# Editing a nanobody against an archaeal thioredoxin family protein

The binder covers a largely hydrophobic patch on an archaeal thioredoxin family protein, formed by a short stretch of helix and the neighboring loops. It is a 125-residue nanobody that uses all three complementarity-determining regions (CDRs) and part of its framework.

Target sequence: MTKPKVTVFTMPQCPKCPAAKELVKQVGESLDIDIEEVDIKEDMVKGLQFGVASTPSVAVNEKLISRGEVPDREELIAQIKRAIG

Starting binder sequence: QVQLQESGGGLVQPGGSLRLSCAASGLTTDDYVIGWFRQAPGKEREFVAMIRWRDGRTDYADSVKGRFTISRDNGKNTVYLQMDSLKPEDTAVYYCAAMIFYTDYSGDPHVSNSWGQGTQVTVSS

The predicted pose of the binder on its target:
């Protein structure tokens, strides 16, 4: 069993980014995950490594599961559970 | 549309040197980072080096520090990777990549990225 990491990629003045951060926080209250928030203006290398081309983007471990939108709650939960094993 | 073209790859003996170039076209802002990633067969693509265009700040992977130097030509949108003291483990396809930030006419922030097609570097006796 491994503890999944969920990463939210943001940038300044991103209109949908607060909602994506809140969703991930809420899911983390019921699932045992590590949460990382990455401002791609501050960490451009990580943005490139994950292939982030829009914000918000959400990754589970090293895989983007949502690009440029707030992810579907049920899909995010499913991807996290898949990563647990 | 931002386009990146790599050049300078080739075959070199261990201990040798190569210089890669990445020519960027279509840039309309100076708010970008441009750099190099590499991918060896069967391995994940990994960060090598990058330079932030606006202020020249550089960053390097630990595995290449002291051996590789990233630089730029301010008169052209061109970035160079000087690779010295090459080792067989440096063998990979080297990709130029850029992350670009811009603001649209409404004042909304945007990001995009662009990748080159890659250039092969082979370090072998």
């Amino acid at each position: 069993m491994t503890k999944p990491k969920v990463t939210v990629f943001t940038m300044p003045q991103c209109p949908k980014c607060p909602a994506a951060k809140e969703l991930v926080k809420q899911v983390g209250e019921s699932l045992d995950i590590d949460i990382e928030e990455v401002d791609i203006k501050e960490d451009m290398v990580k943005g490139l490594q994950f292939g982030v081309a829009s914000t918000p983007s959400v990754a589970v471990n090293e895989k983007l599961i949502s690009r440029g939108e707030v992810p579907d709650r049920e899909e995010l939960i499913a991807q996290i559970k898949r990563a647990i094993g | 549309q931002v386009q990146l073209q790599e050049s300078g790859g080739g075959l070199v003996q261990p201990g040798g040197s190569l210089r890669l170039s990445c020519a960027a076209s279509g840039l309309t802002t100076d708010d970008y980072v441009i750099g190099w990633f590499r991918q060896a067969p069967g391995k994940e693509r990994e960060f090598v080096a990058m330079i932030r265009w606006r202020d020249g700040r550089t960053d390097y992977a630990d595995s290449v520090k002291g051996r590789f130097t990233i630089s730029r030509d301010n008169g052209k949108n061109t970035v160079y990777l000087q690779m010295d003291s090459l080792k067989p483990e440096d063998t990979a396809v080297y990709y130029c990549a850029a992350m670009i930030f811009y603001t649209d006419y409404s004042g909304d922030p945007h990001v995009s990225n662009s990748w080159g097609q890659g250039t092969q570097v082979t370090v072998s006796s």

All structures and binding outcomes here are computed, and none is measured in the laboratory. Numbering runs sequentially along each chain and follows no antibody scheme. Every edit is to the binder, and each trial is compared with the reference, the best design so far.

## Phenylalanine 101 to tyrosine, valine 111 to isoleucine

In CDR3, Phe101 rests against target Met11, Ile40, Lys41 and Met44, and Val111 against Met11, Ile40, Ala53 and Ser54. Computationally, the edited binder binds comparably to the reference, which stays. Tyr101 keeps only Met11 and Lys41, Ile111 trades Met11 for Val52, and binder Asp31 loses its salt bridge to Lys41. The larger isoleucine may offset these losses.

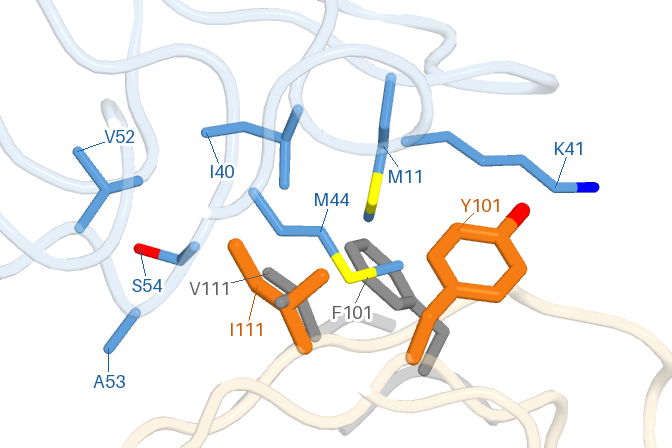
Positions 101 and 111 edited to tyrosine and isoleucine near target Met11, Ile40 and Lys41, with old side chains gray, new ones orange and target residues blue. Only one of the repeated predictions is pictured each time, with dashes for its possible hydrogen bonds; a bond that most other predictions lack is treated as absent in the text.

## Valine 111 to methionine, serine 112 to leucine

Val111 sits among the target's loop residues, while Ser112 only grazes target Ala53. The variant's predicted affinity sinks below the reference, and it is dropped. Met111 adds target Val52 and Thr55, and Leu112 makes no lasting contact. The wider reach brings no net benefit, and either edit could be responsible.

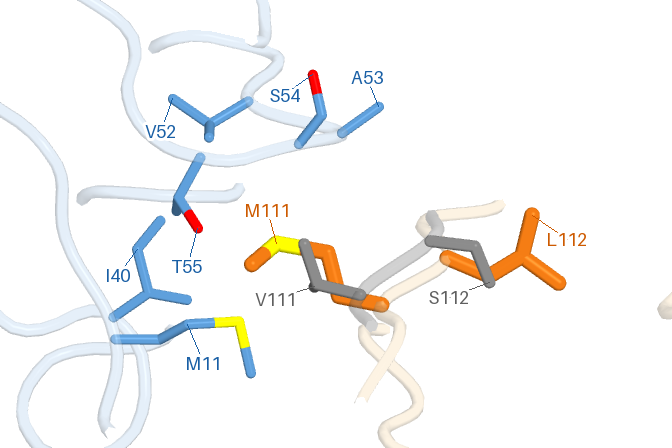
The edits to Met111 and Leu112, near target Val52, Ala53 and Thr55.

## Methionine 99 to leucine, histidine 110 to alanine

In CDR3, Met99 lies against target Ile40, Met44, Gly47 and Leu48, and His110 brushes Met11. Predicted target engagement improves, and this design becomes the reference. Leu99 keeps only Met44 and Leu48, Ala110 still brushes Met11, and binder Ala97 leaves Leu48. Binder Asn113, however, gains a hydrogen bond to the target's Gly47 backbone and packs against Gly51 and Ala53. The shorter leucine may make room for it, although Ala110 could also contribute.

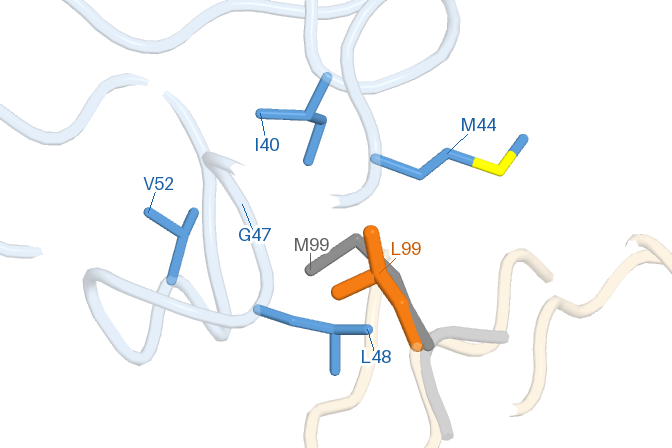
The edit to Leu99, near target Met44, Gly47 and Leu48.

## Aspartate 31 to tyrosine, phenylalanine 101 to tryptophan

Asp31 in CDR1 forms a salt bridge with target Lys41, which Phe101 also touches. By the prediction, these edits are a large loss for binding and are discarded. The binder has no reliable placement on the target. Removing a charge and enlarging two side chains may overcrowd the area around Lys41.

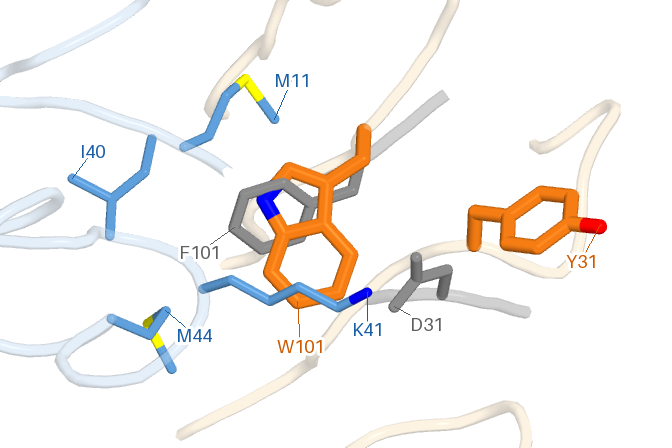
The edits to Tyr31 and Trp101, near target Met11, Lys41 and Met44.

## Arginine 57 to serine, serine 112 to isoleucine

Neither Arg57 in CDR2 nor Ser112 in CDR3 holds a lasting contact with the target. The binder carrying both edits is predicted to outperform the reference and replaces it. The new residues also stay off the target, while binder Ala97 regains target Leu48 and Val111 leaves Ser54. The effect is presumably indirect, perhaps through the β-branched isoleucine restricting CDR3.

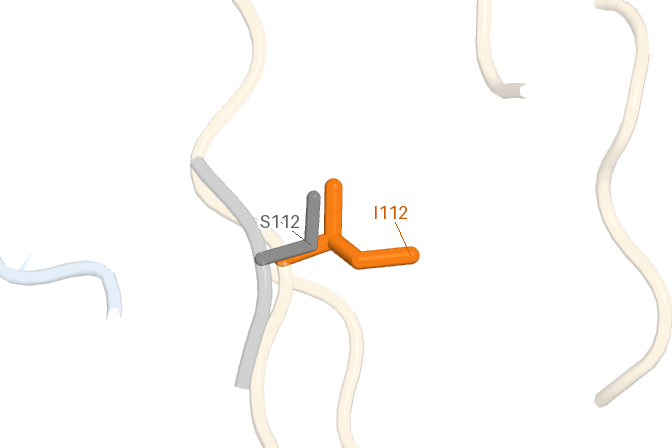
The edit to Ile112, with no target residue close enough to draw.

## Leucine 99 to methionine, isoleucine 112 to serine

These edits restore two starting residues. Leu99 touches target Met44 and Leu48, and Ile112 has no stable contact. Computationally, the variant compares unfavorably with the reference and is dropped. Met99 meets Gly47 and Leu48, and Ser112 skims Ala53. Binder Asn113 loses its Gly47 hydrogen bond and its packing against Gly51 and Val52, consistent with methionine competing for space beside Gly47.

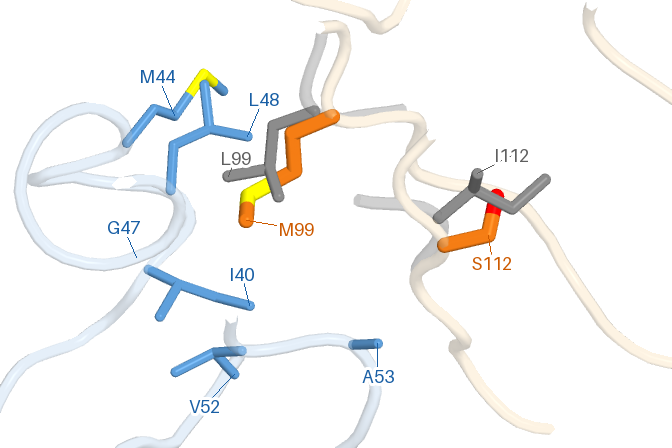
The edits to Met99 and Ser112, near target Gly47, Leu48 and Ala53.

## Leucine 99 to glycine, proline 109 to serine

Leu99 covers target Met44 and Leu48, and Pro109 in CDR3 rests on target Met11, Gln13 and Cys14. Predicted affinity falls far below the reference, which stays. No dependable complex emerges. Both edits remove hydrophobic surface and free the backbone, which probably loosens CDR3.

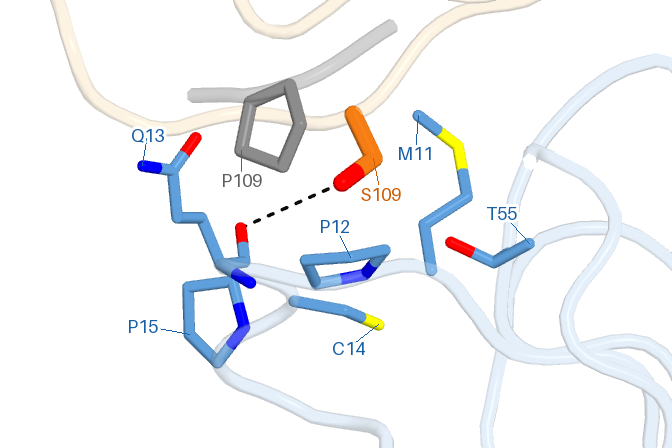
The edit to Ser109, near target Met11, Gln13 and Cys14.

## Phenylalanine 101 to leucine, proline 109 to aspartate

Phe101 and Pro109 share target Met11, with Phe101 also reaching Ile40, Lys41 and Met44. Predicted engagement is reduced, and the edits are set aside. Leu101 keeps only Lys41 and Met44. Asp109 hydrogen-bonds to the Gln13 backbone and pairs with Lys41, while binder Asp31 loses that salt bridge. The charge pair merely moves, and the new polar contacts apparently do not repay the loss of two rings.

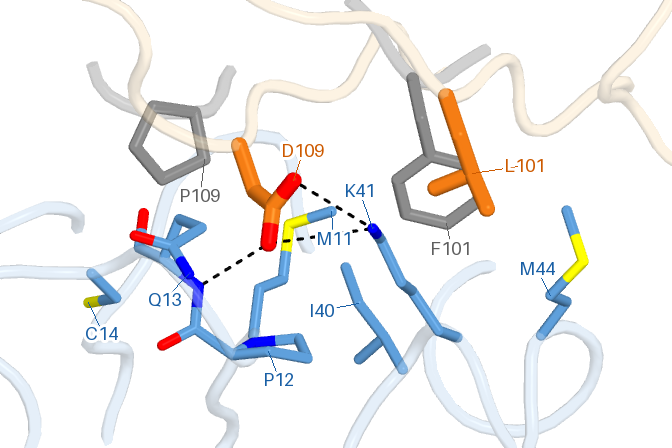
The edits to Leu101 and Asp109, near target Met11, Gln13 and Lys41.

## Serine 106 to tyrosine, aspartate 108 to glutamate

In CDR3, Ser106 has no stable target contact, and Asp108 just reaches target Pro15. By the prediction, these edits make little difference to binding, so the reference stays. Tyr106 remains unengaged, the longer Glu108 settles against Pro15, and binder Arg52 gains target Met44. This edge of the interface seems to tolerate extra bulk.

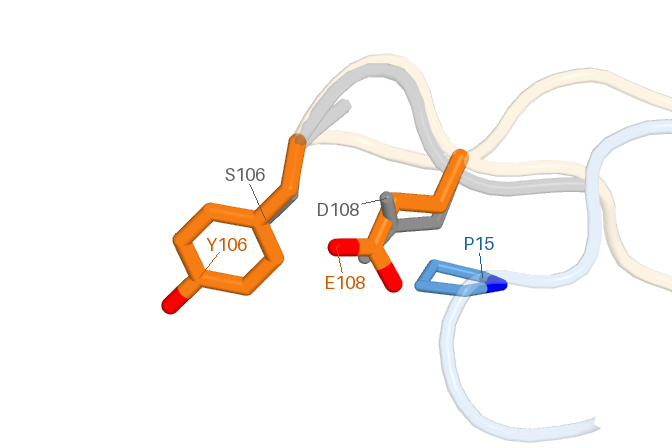
The edits to Tyr106 and Glu108, with target Pro15.

## Alanine 98 to methionine, proline 109 to leucine

Ala98 in CDR3 lightly touches target Leu48, and Pro109 lies against Met11, Gln13 and Cys14. This binder is predicted to underperform the reference by a wide margin and is discarded. Met98 gains no further contact. Leu109 shifts to target Pro12 and Gln13, with a backbone hydrogen bond to the latter. Hydrophobicity alone may not replace proline's shape, though Met98 could also disturb the loop's base.

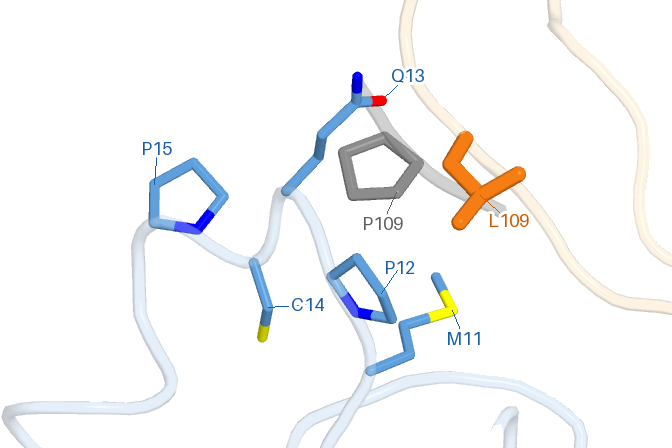
The edit to Leu109, near target Met11, Pro12 and Gln13.

## Valine 33 to alanine, alanine 98 to proline

Val33 in CDR1 contacts target Met44, and Ala98 grazes Leu48. Computationally, the variant binds far less favorably than the reference and is dropped. Its position on the target is unresolved. Alanine offers Met44 less cover, and proline may distort the strand leading into CDR3.

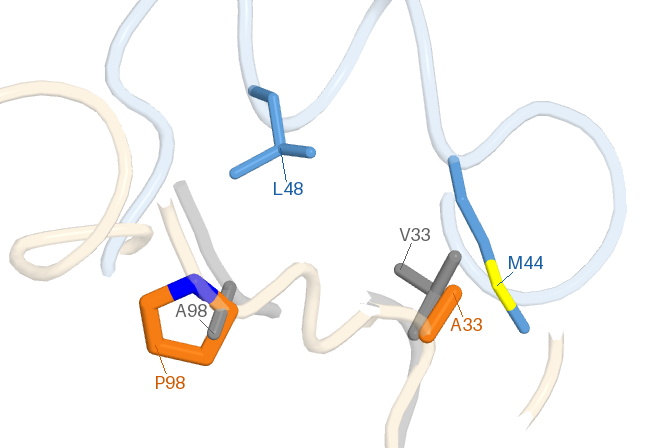
The edits to Ala33 and Pro98, laid onto the reference pose near target Met44 and Leu48.

## Aspartate 108 to alanine, asparagine 113 to aspartate

Asp108 skims target Pro15. Asn113 in CDR3 hydrogen-bonds to the backbone of target Gly47 and Val52 and packs against Leu48, Gly51, Val52 and Ala53. Predicted affinity sinks far below the reference, which stays. No reliable pose is found. Aspartate cannot donate hydrogen bonds as asparagine does and would bring a charge against backbone carbonyls, a plausible cause, although Ala108 is not tested alone.

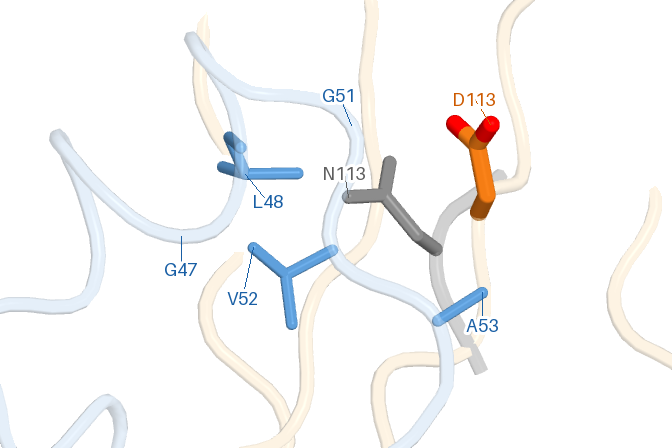
The edit to Asp113, laid onto the reference pose near target Gly47 and Val52.

## Serine 106 to tyrosine, isoleucine 112 to leucine

Neither Ser106 nor Ile112 engages the target consistently. Predicted engagement is reduced, and the edits are set aside. The new residues are equally unengaged, so contacts offer no explanation. Because Tyr106 appears in an earlier neutral pair, Leu112 is the likelier cause.

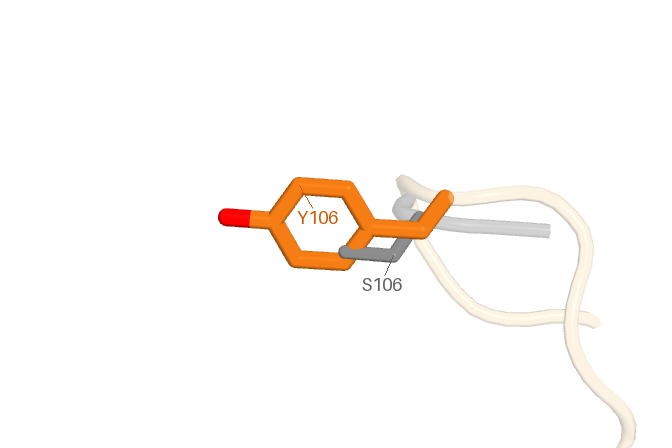
The edit to Tyr106, with no target residue close enough to draw.

## Phenylalanine 101 to tyrosine, aspartate 108 to leucine

Phe101 spans target Met11, Ile40, Lys41 and Met44, while Asp108 brushes Pro15. By the prediction, the pair is a large loss for binding and is discarded. Tyr101 retains only Lys41, while Leu108 meets Pro15 and binder Arg52 gains target Met44. The hydroxyl may displace the ring from its hydrophobic site, but Tyr101 also appears in a neutral pair, so losing the acid at 108 may matter.

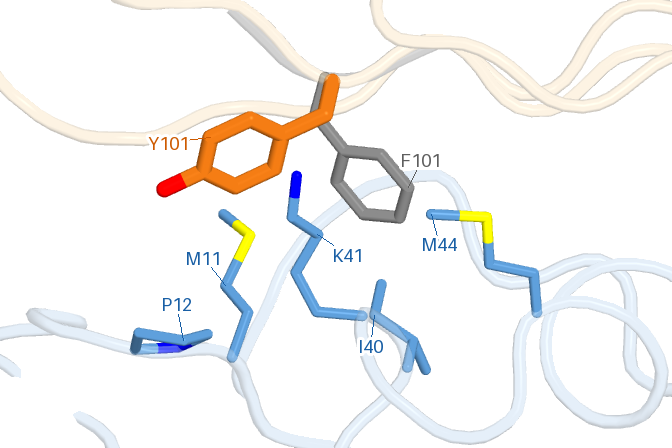
The edit to Tyr101, near target Met11, Lys41 and Met44.

## Aspartate 108 to asparagine, proline 109 to valine

Asp108 lies at the edge of target Pro15, and Pro109 covers Met11, Gln13 and Cys14. This binder is predicted to fall well short of the reference, which stays. Asn108 makes no lasting contact, and Val109 loses Cys14. Without the charge and the rigid ring, this turn may fit the target loop poorly.

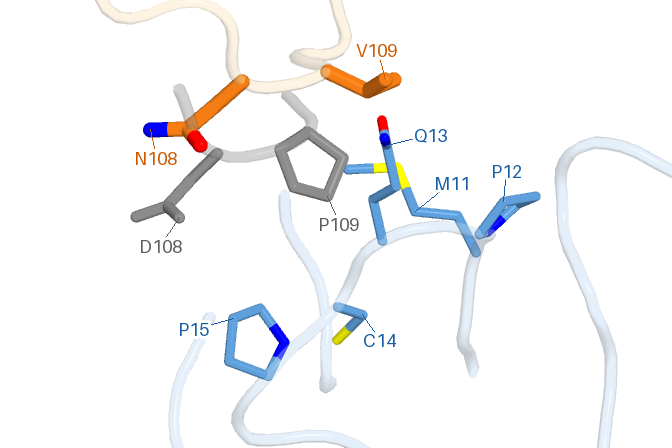
The edits to Asn108 and Val109, near target Gln13, Cys14 and Pro15.

## Serine 57 to arginine, isoleucine 112 to leucine

Ser57 and Ile112 both lack stable target contacts. Computationally, the variant binds less favorably than the reference and is dropped. Neither replacement engages the target. The result again fits an indirect preference for isoleucine at 112, without excluding a cost from Arg57.

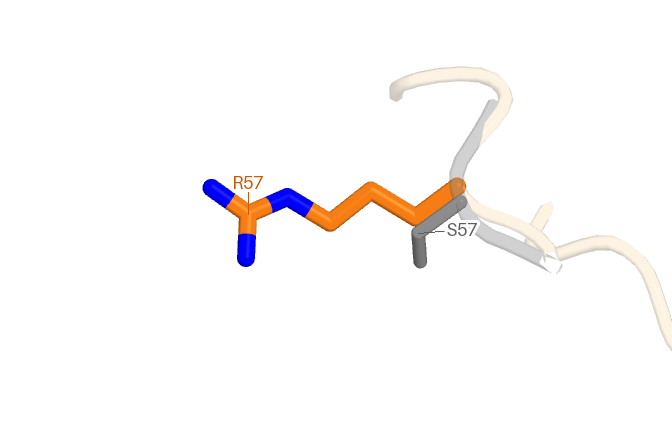
The edit to Arg57, with no target residue close enough to draw.

## Leucine 99 to glycine, proline 109 to isoleucine

Leu99 contacts the target helix at Met44 and Leu48, and Pro109 the loop from Met11 to Cys14. Predicted affinity drops far below the reference, which stays. The binder again finds no dependable position. A hydrophobic residue at 109 does no better than serine alongside Gly99, which probably leaves a gap over the helix.

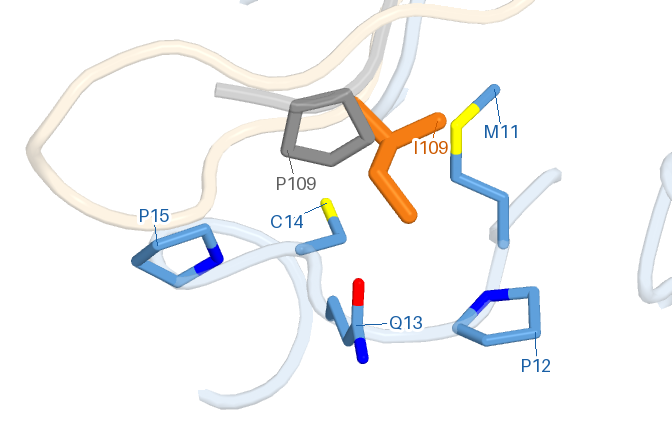
The edit to Ile109, near target Met11, Gln13 and Cys14.

## Phenylalanine 101 to leucine, asparagine 113 to isoleucine

Phe101 touches target Met11, Ile40, Lys41 and Met44, and Asn113 bonds to the Gly47 and Val52 backbone. Predicted engagement is sharply reduced, and the edits are discarded. Leu101 again loses Met11 and Ile40, while binder Leu99 gains Gly47. Ile113 preserves the packing but neither hydrogen bond. The drop exceeds that of the earlier Leu101 pair, suggesting that these bonds matter.

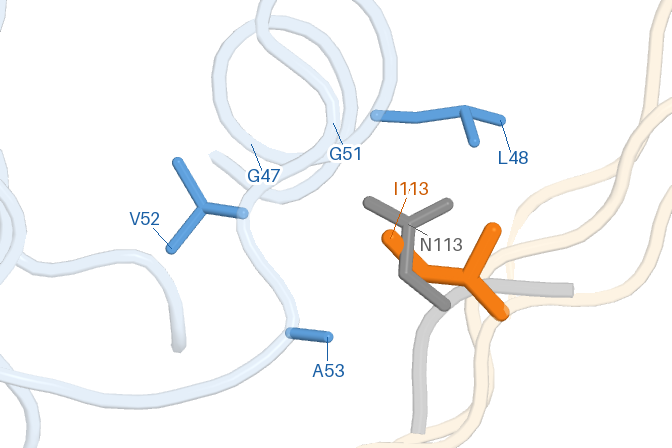
The edit to Ile113, near target Gly47, Leu48 and Val52.

## Aspartate 31 to tyrosine, valine 111 to proline

Asp31 pairs with target Lys41, and Val111 contacts Met11, Ile40 and Ala53. By the prediction, these edits are a large loss for binding, and the reference stays. Tyr31 touches Lys41 without a salt bridge, Pro111 loses Ala53, and binder Leu99 gains Ile40. Since an earlier neutral pair also loses the bridge, tyrosine's bulk or proline's backbone constraint probably contributes.

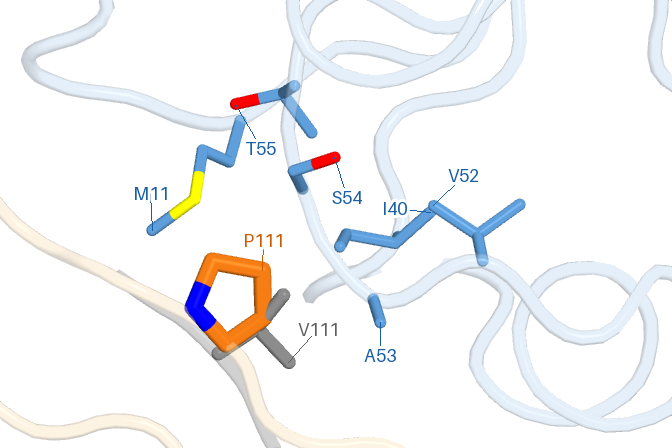
The edit to Pro111, near target Met11, Ile40 and Ala53.

## The final design

The best design carries arginine 57 to serine, methionine 99 to leucine, histidine 110 to alanine and serine 112 to isoleucine. It is predicted to bind far better than the starting binder, with moderate confidence in the interface.

Final binder sequence: QVQLQESGGGLVQPGGSLRLSCAASGLTTDDYVIGWFRQAPGKEREFVAMIRWRDGSTDYADSVKGRFTISRDNGKNTVYLQMDSLKPEDTAVYYCAALIFYTDYSGDPAVINSWGQGTQVTVSS

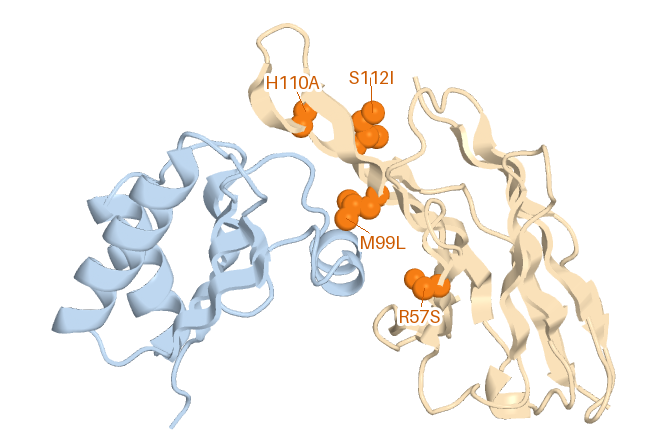
The final complex, with the target pale blue, the binder pale orange and side chains that differ from the start as orange spheres.

## What the predictions favor

Because every trial pairs two edits, preferences at single positions are inferences. The predictions favor hydrophobic cover for target Met44, Val45 and Leu48, supplied by binder Val33, Phe37, Phe47, Met50, Ala97, Leu99 and Trp115. Beside this, they favor a neutral hydrogen-bond donor, Asn113, against the target's Gly47 and Val52 backbone, with leucine at 99 leaving it room.

Around target Met11, the favored binder residues are phenylalanine at 101, proline at 109 and a compact branched side chain at 111. Acidic residues suit 31, opposite target Lys41, and 108, near Pro15. Ile112, introduced with Ser57, appears to help without touching the target.

The predictions argue against glycine at 99, tyrosine at 31, replacing Pro109 or Asn113, and adding proline at 98 or 111. Extra contacts alone do not reliably improve predicted binding.